The target is a tail fiber assembly protein from Pseudomonas, or possibly one domain of it.

Target sequence: MMKYFKSPDGEVYAYEADGSQDEWILTNLVPMTESEVETHLNPPRDVLADQSTKLRGFIQLAAEQKLALTSRISTLNDAIDLEMATPEELEELPVRTDQLKQWKTYAVLLGRVTGQPGWPPEVEWPTQPTTGIDLSVSVTSPEAA

Starting minibinder sequence: SDFSKYSKKELLIHLKNGMKQIMMRKEKLPTSKLPEGEREKLKKMIKEMTEYMEKLIEYLENN

Predicted complex (target, then binder):
Amino acid sequence: MMKYFKSPDGEVYAYEADGSQDEWILTNLVPMTESEVETHLNPPRDVLADQSTKLRGFIQLAAEQKLALTSRISTLNDAIDLEMATPEELEELPVRTDQLKQWKTYAVLLGRVTGQPGWPPEVEWPTQPTTGIDLSVSVTSPEAA
Amino acid sequence: SDFSKYSKKELLIHLKNGMKQIMMRKEKLPTSKLPEGEREKLKKMIKEMTEYMEKLIEYLENN
Repeated sequence: MMKYFKSPDGEVYAYEADGSQDEWILTNLVPMTESEVETHLNPPRDVLADQSTKLRGFIQLAAEQKLALTSRISTLNDAIDLEMATPEELEELPVRTDQLKQWKTYAVLLGRVTGQPGWPPEVEWPTQPTTGIDLSVSVTSPEAA
Repeated sequence: SDFSKYSKKELLIHLKNGMKQIMMRKEKLPTSKLPEGEREKLKKMIKEMTEYMEKLIEYLENN
């Protein structure tokens, strides 16, 4: 374990414990206590930041699903309008319409999460839909290739 | 130095603050009115700190 010092403004500095770096220690620093070192190395989780990051991920996924489902439904309707729809496409349209409704409902509920009385530590997460567009195709065929 | 005896978290703290301390000393060197002997000691310290931090960076890149 290194030895730790703190500046008056709260900045933390580390040095090798064997004394080899003692000439480097700034003169305005004071040694940190064991408790201060433990807290610095293992800070309490930032529950607000953690829950906000999780919420942002769910919102992004819902936005991607809504966009992909809306685009697919538009193509299926175009096929119908042009009298080109296959029997499978005709059967697909109501399935995608229901999936889009589920993802829209999910997105609405996600927008209310920060208003829950338990936010941020005790969140009732809305149930994520289990079906939709396979987004792995757009991920596995990336522009980076 | 044997960096393997420290956690990555400790090494990253040391790197961040070591680089800051090097920069602070480099910025003071051109404008300091130190006696020549003290000025040379400061230059030596900056060199030693820089060499140490370069080794630390290499270790972190390979581990």

All structures and binding effects described here come from computational prediction, not from laboratory measurement.

## Mutant 1

Q: What does Tyr6Phe, in the binder's opening loop, do?

A: Computed binding goes down, so the starting sequence remains the working design. Tyr6 rests against target Met1, Met2 and Glu16 and hydrogen-bonds to Glu16. Phenylalanine keeps only the methionine contacts, and binder Glu10 also loses its bond to the target Met2 backbone. The hydroxyl probably helps anchor this loop.

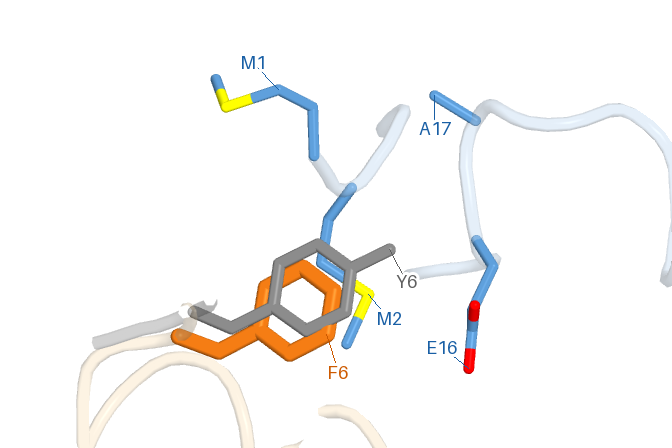
Tyr6Phe beside target Met1, Met2, Glu16 and Ala17, with the old side chain gray, the new one orange and target residues blue. Only one of the repeated predictions is pictured each time, with dashes for its possible hydrogen bonds; the text follows the consensus of the predictions, so the two can differ.

## Mutant 2

Q: How does Asn17Ser, in the binder's first helix, fare?

A: It is predicted to boost binding and joins the working design. Both side chains touch target Tyr13, but the backbone hydrogen bond moves from target Val12 to Ala14. Binder His14 also gains contact with target Tyr15. The shorter serine may let the helix settle better against this strand.

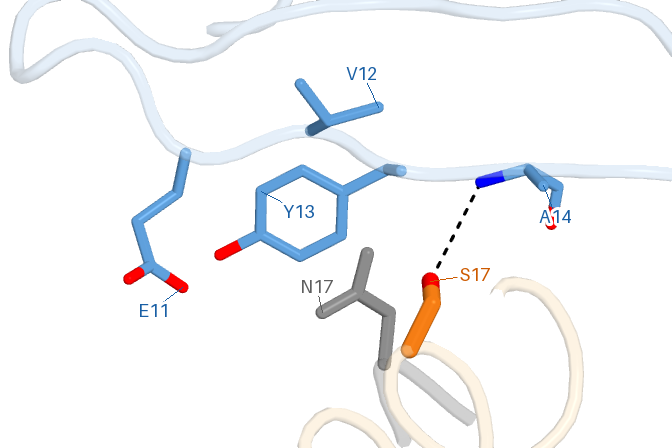
Asn17Ser with target Glu11, Val12, Tyr13 and Ala14.

## Mutant 3

Q: What happens when Lys9Val and Glu10Trp are made together in the first helix?

A: Computed binding falls sharply, and both are discarded. Lys9 lay against target Leu41 and hydrogen-bonded to its backbone, while Glu10 bonded to target Tyr4 and the Met2 backbone. The mutant cannot be placed reliably on the target. Losing these polar anchors or adding tryptophan's bulk could be responsible, and neither substitution can be blamed alone.

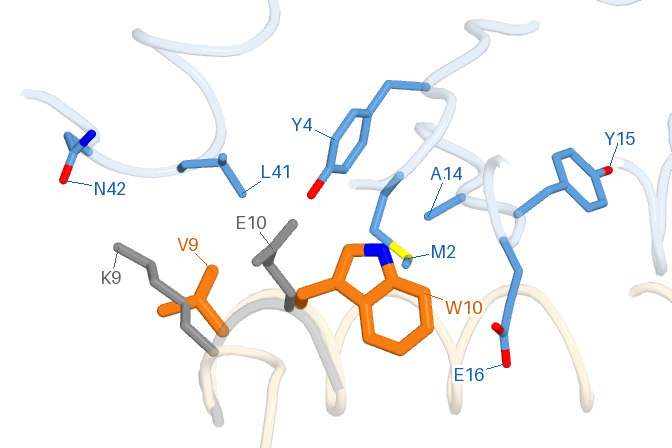
Lys9Val and Glu10Trp with target Met2, Tyr4, Ala14, Tyr15, Glu16, Leu41 and Asn42.

## Mutant 4

Q: What follows from pairing Lys8Arg in the first helix with Glu48Asp in the second?

A: The pair is predicted to be tolerated, without gain, and is not kept. Position 8 has no persistent target contact with either residue, and either acid at 48 only grazes target Trp24. Both substitutions preserve charge.

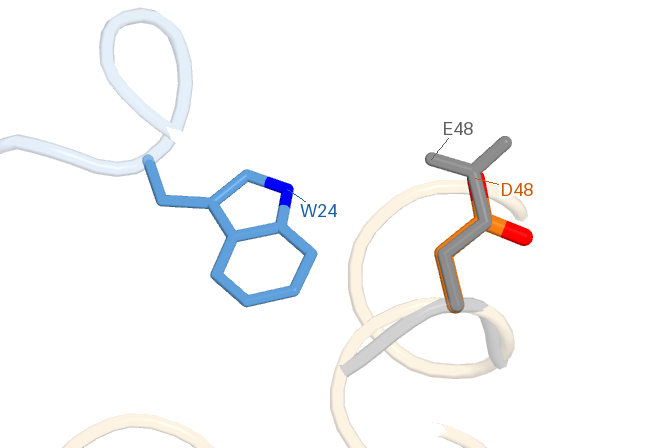
Glu48Asp with target Trp24.

## Mutant 5

Q: What about Glu48Val on its own?

A: Computed binding hardly moves, and Glu48 stays. Valine brushes target Trp24 as lightly as glutamate does, suggesting that the charge here matters little.

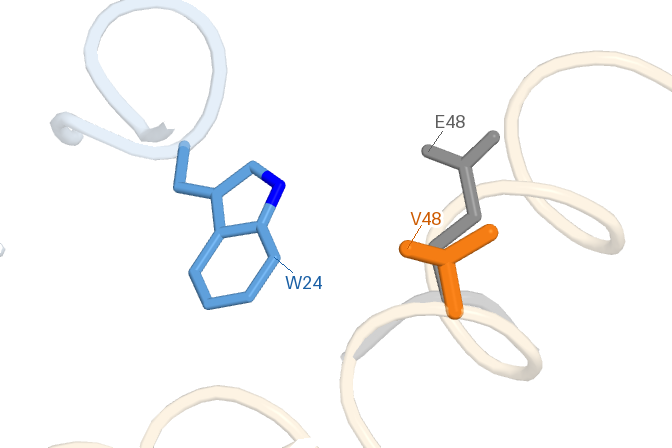
Glu48Val with target Trp24.

## Mutant 6

Q: What is the effect of Leu11Glu in the first helix?

A: It is predicted to be severely damaging and is dropped. Leu11 only skims target Met2, yet the mutant has no dependable binding pose. That light contact does not explain the result. A charge may disturb a nonpolar spot that supports the binder's own fold.

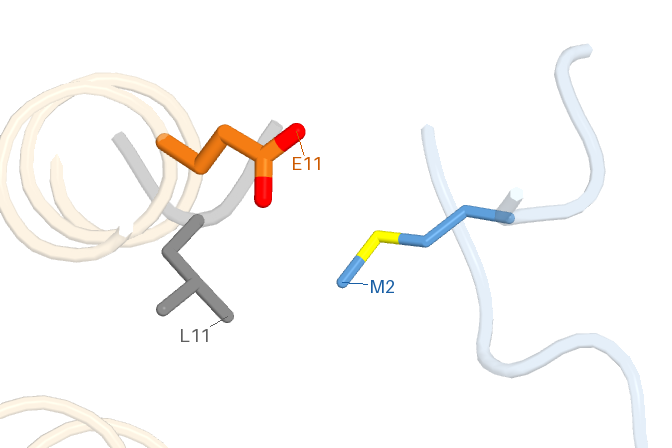
Leu11Glu, overlaid on the working design's pose, with target Met2.

## Mutant 7

Q: How does Leu11Met compare with the working design?

A: It is predicted to be tolerated, though no better, so leucine remains. Methionine makes no lasting target contact. Together with the glutamate result, this suggests that nonpolar character matters more here than touching target Met2.

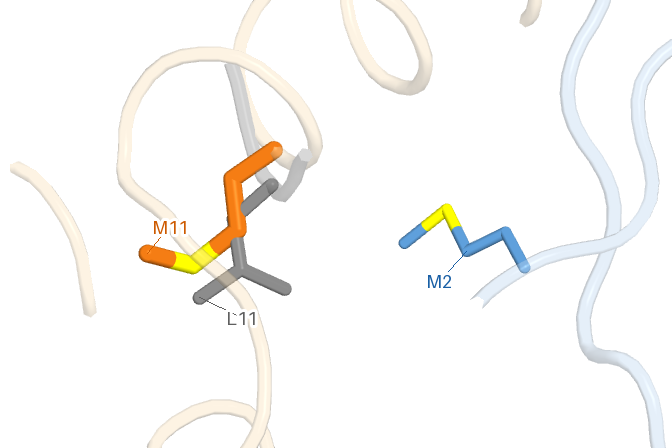
Leu11Met with target Met2.

## Mutant 8

Q: What does Glu10Ile do as a single substitution?

A: It is predicted to diminish binding and is set aside. Isoleucine cannot make glutamate's hydrogen bonds to target Tyr4 and the Met2 backbone, and it scarcely reaches either residue. Binder His14 also loses its packing against target Ala14, as does binder Tyr52 against target Glu16. Glu10 may help position the wider interface.

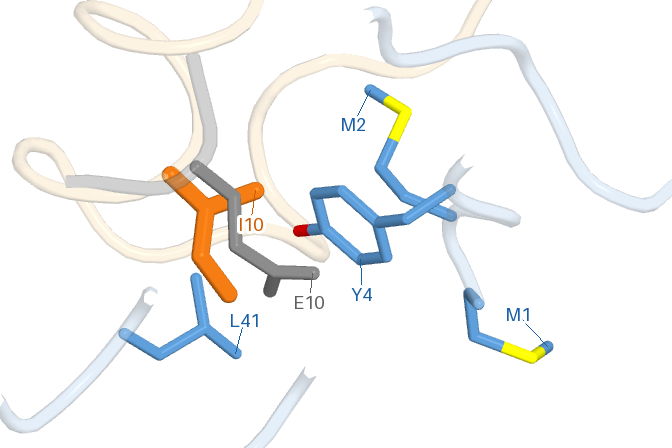
Glu10Ile with target Met1, Met2, Tyr4 and Leu41.

## Mutant 9

Q: How does the binder respond to Gln21Asn in its first helix?

A: Predicted binding is essentially level, and glutamine stays. Gln21 lies against target Tyr13 and Tyr15, hydrogen-bonding to the latter. Asparagine instead bonds to the target Trp24 backbone and touches Leu26, while binder Lys20 picks up target Tyr13. The exchanged contacts appear to balance.

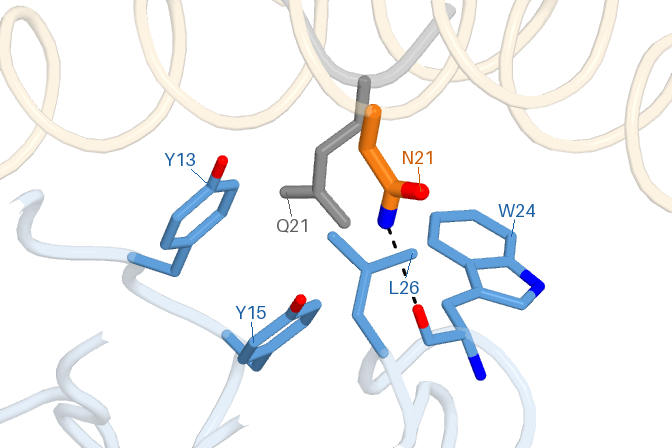
Gln21Asn with target Tyr13, Tyr15, Trp24 and Leu26.

## Mutant 10

Q: What comes of reversing a charge with Glu10Lys?

A: Computed binding goes down, so Glu10 is retained. Lysine leans on target Leu41 but forfeits the bonds to target Tyr4 and Met2. Binder Tyr6 gains a bond to the target Met1 backbone, while binder Tyr52 loses its packing on target Glu16. As with isoleucine, the likely problem is the missing hydrogen-bond acceptor.

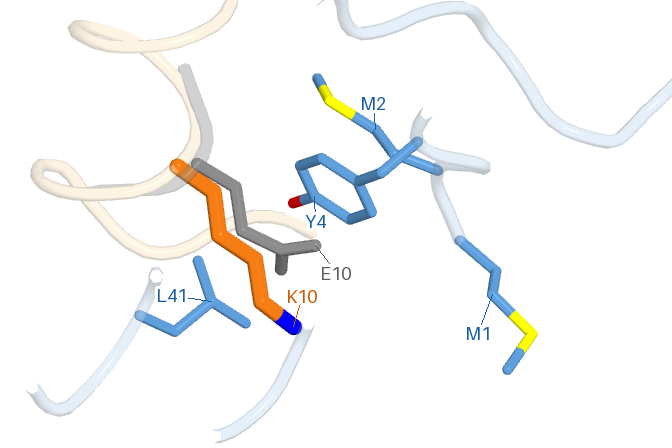
Glu10Lys with target Met1, Met2, Tyr4 and Leu41.

## Mutant 11

Q: And what of Lys55Glu, a charge reversal in the second helix?

A: This one is predicted to be neutral and is not adopted. Neither residue engages the target consistently, which probably explains the indifference to charge.

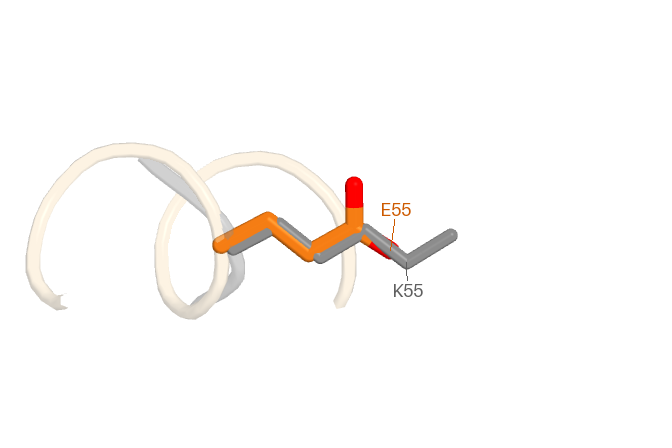
Lys55Glu, with no target residue near enough to draw.

## Mutant 12

Q: What does Ser1Gln do at the binder's N-terminus?

A: Computed binding stays about the same, and serine remains. Its hydrogen bond to target Glu16 gives way to a glancing contact. A bond from a presumably mobile chain end seems to be worth little.

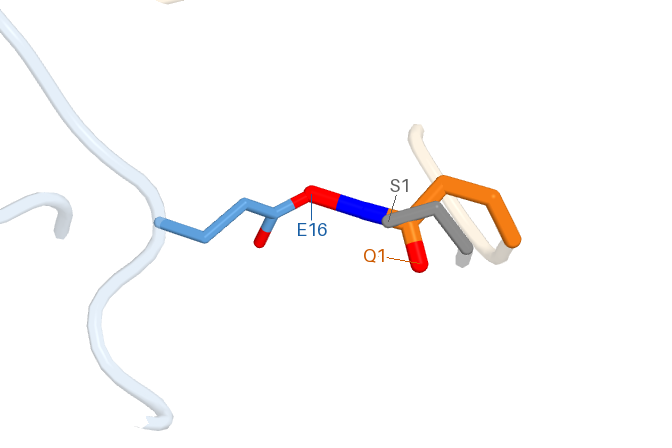
Ser1Gln with target Glu16.

## Mutant 13

Q: How does His14Tyr, midway along the first helix, turn out?

A: The substitution is predicted to be damaging and is not kept. His14 nestles against target Met2, Ala14 and Tyr15 and hydrogen-bonds to the Ala14 backbone. Tyrosine loses that bond and the Tyr15 contact. It bonds to target Gln21, while binder Tyr52 loses its own bond to that residue. Binder Ile13 gains contact with target His40, but the larger ring apparently fits this polar network less well.

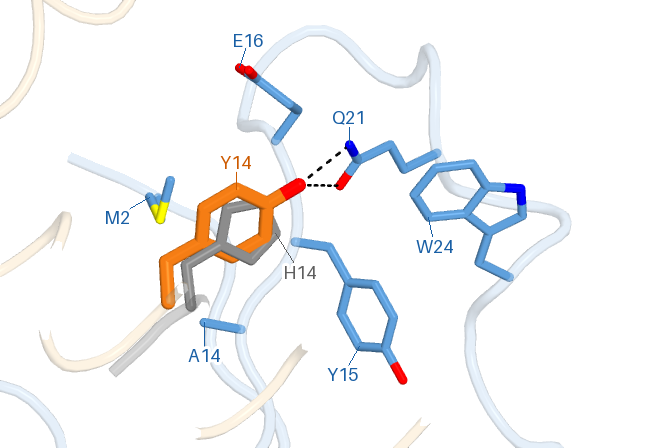
His14Tyr with target Met2, Ala14, Tyr15, Glu16, Gln21 and Trp24.

## Mutant 14

Q: What results from combining Ser7Pro, just before the first helix, with Ile13Val, inside it?

A: The combination is predicted to be advantageous, and both enter the working design. Position 7 holds no regular target contact before or after. Ile13 only brushed target Tyr4, Ala14, His40 and Leu41, whereas valine packs against His40. Binder Lys5 gains a salt bridge to target Glu16, Tyr6 a hydrogen bond to the target Ala17 backbone, and Lys9 one to target Asn42. Proline may stiffen the loop and valine may allow a closer fit, but their contributions cannot be separated.

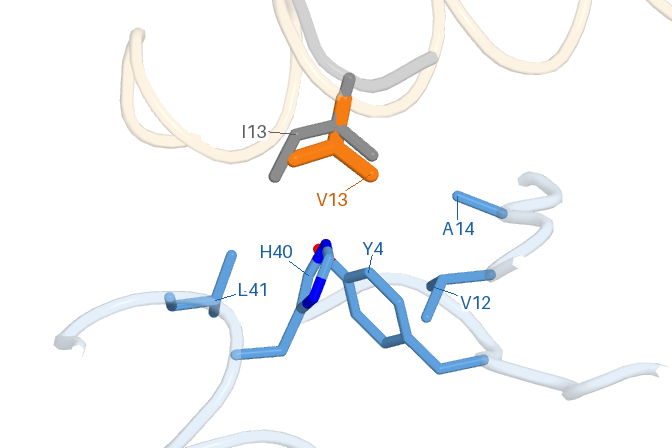
Ile13Val with target Tyr4, Val12, Ala14, His40 and Leu41.

## Mutant 15

Q: What is the outcome of Met45Ile in the second helix?

A: It is predicted to be tolerated, with no advantage, so methionine stays. Both side chains rest on target Trp24, and binder Glu48 now does too. Either nonpolar shape seems adequate for covering the ring.

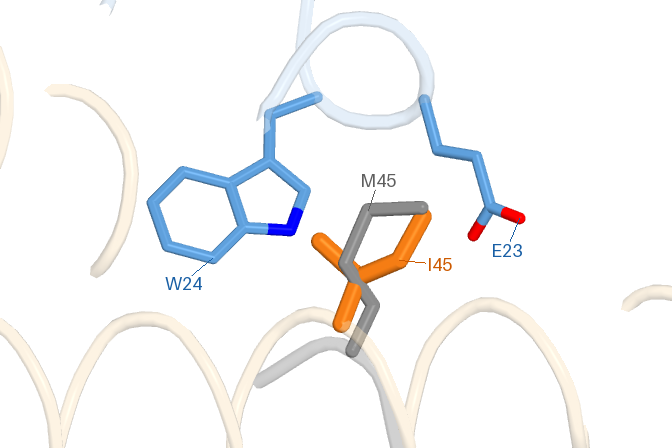
Met45Ile with target Glu23 and Trp24.

## Mutant 16

Q: How does Lys5His, in the opening loop, fare?

A: Computed binding is little changed, and Lys5 remains. Histidine gives up the salt bridge to target Glu16 and finds no stable replacement. That bridge is therefore unlikely to be the main source of the gain in mutant 14.

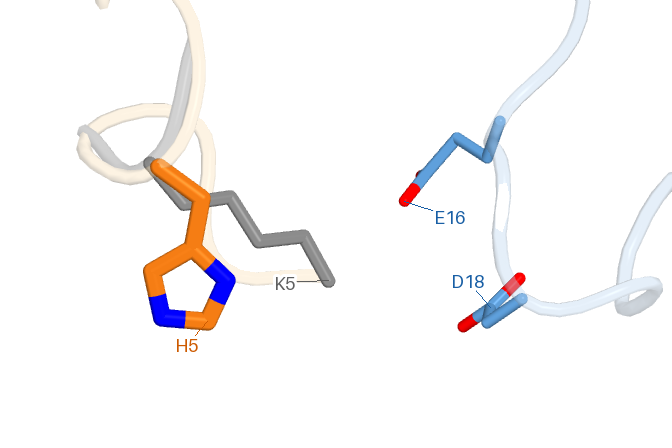
Lys5His with target Glu16 and Asp18.

## Mutant 17

Q: What happens when Gln21Ala trims the binder's side chain to a methyl group?

A: The predicted effect on binding is negligible, and glutamine is retained. Alanine loses target Tyr15 and only grazes Tyr13, and binder His14 loses a hydrogen bond to the target's own Gln21. As with asparagine, the glutamine's contacts appear dispensable.

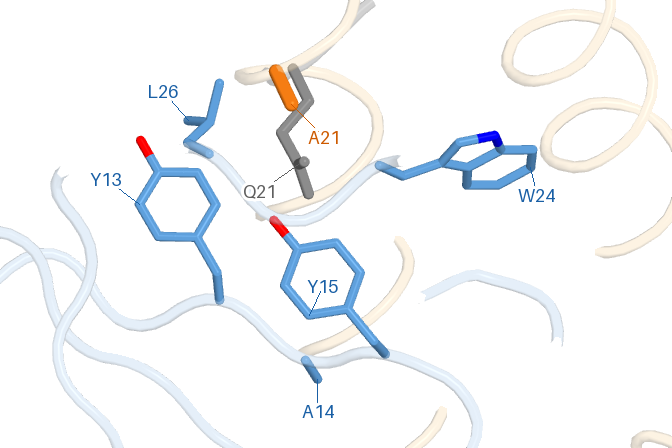
Gln21Ala with target Tyr13, Ala14, Tyr15, Trp24 and Leu26.

## Mutant 18

Q: What does Arg25Leu, farther along the first helix, do?

A: Computed binding goes up, and leucine joins the working design. Arg25 hydrogen-bonded to the target Trp24 backbone, whereas leucine has no sustained target contact. Binder Gln21 takes over that bond and touches target Leu26, giving up its packing against target Tyr13 and Tyr15. The benefit may come from this rearrangement or from a steadier helix, but the contacts alone do not settle it.

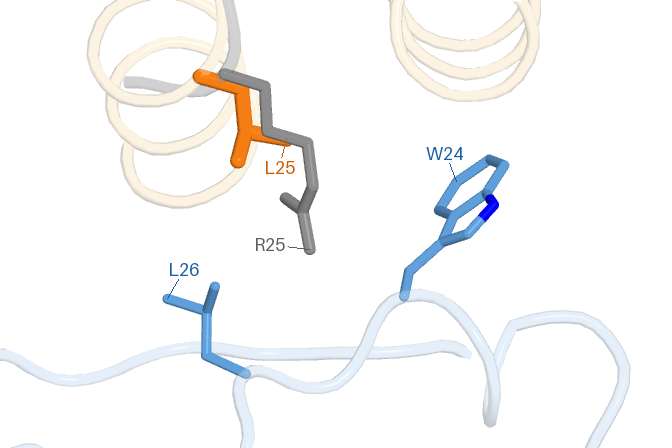
Arg25Leu with target Trp24 and Leu26.

## The final design

The best design carries Ser7Pro, Ile13Val, Asn17Ser and Arg25Leu. It is predicted to bind far better than the starting sequence, with a confidently modelled interface.

Final sequence: SDFSKYPKKELLVHLKSGMKQIMMLKEKLPTSKLPEGEREKLKKMIKEMTEYMEKLIEYLENN

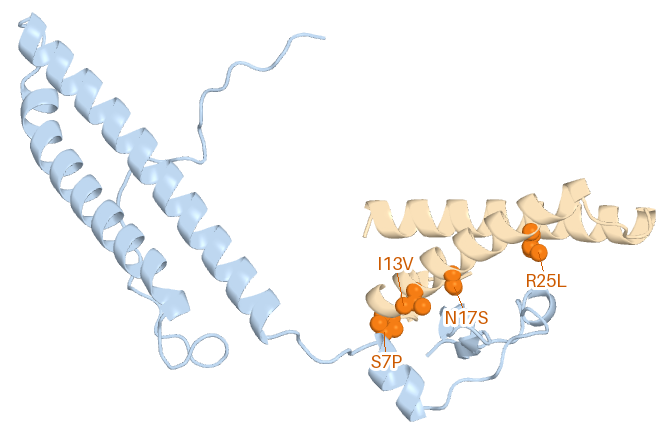
The final complex, with the target pale blue, the binder pale orange and side chains that differ from the start shown as orange spheres.

## What this target wants

The predictions favor precisely placed polar groups on the binder's opening loop and first helix. Tyr6 offers a ring to target Met1 and Met2 and a hydroxyl to Glu16. Glu10 accepts hydrogen bonds from target Tyr4 and the Met2 backbone. His14 and a small Ser17 both bond to the target Ala14 backbone. Val13 against target His40 is favored together with Pro7, and leucine is preferred over arginine at 25.

On the second helix, nonpolar Met45 and Met49 cover target Trp24, while Tyr52 touches that ring and bonds to target Glu16 and Gln21. Isoleucine also serves at 45, and positions 49 and 52 were never varied.

The predictions argue against removing the Tyr6 hydroxyl, replacing Glu10 with a nonpolar or positive residue, enlarging His14 to tyrosine, or putting an acid at the nonpolar position 11. Lys9 is prudent to keep, though it was changed only alongside Glu10. Binder positions 1, 5, 8, 21, 48 and 55 accept the substitutions tried with little change in computed binding.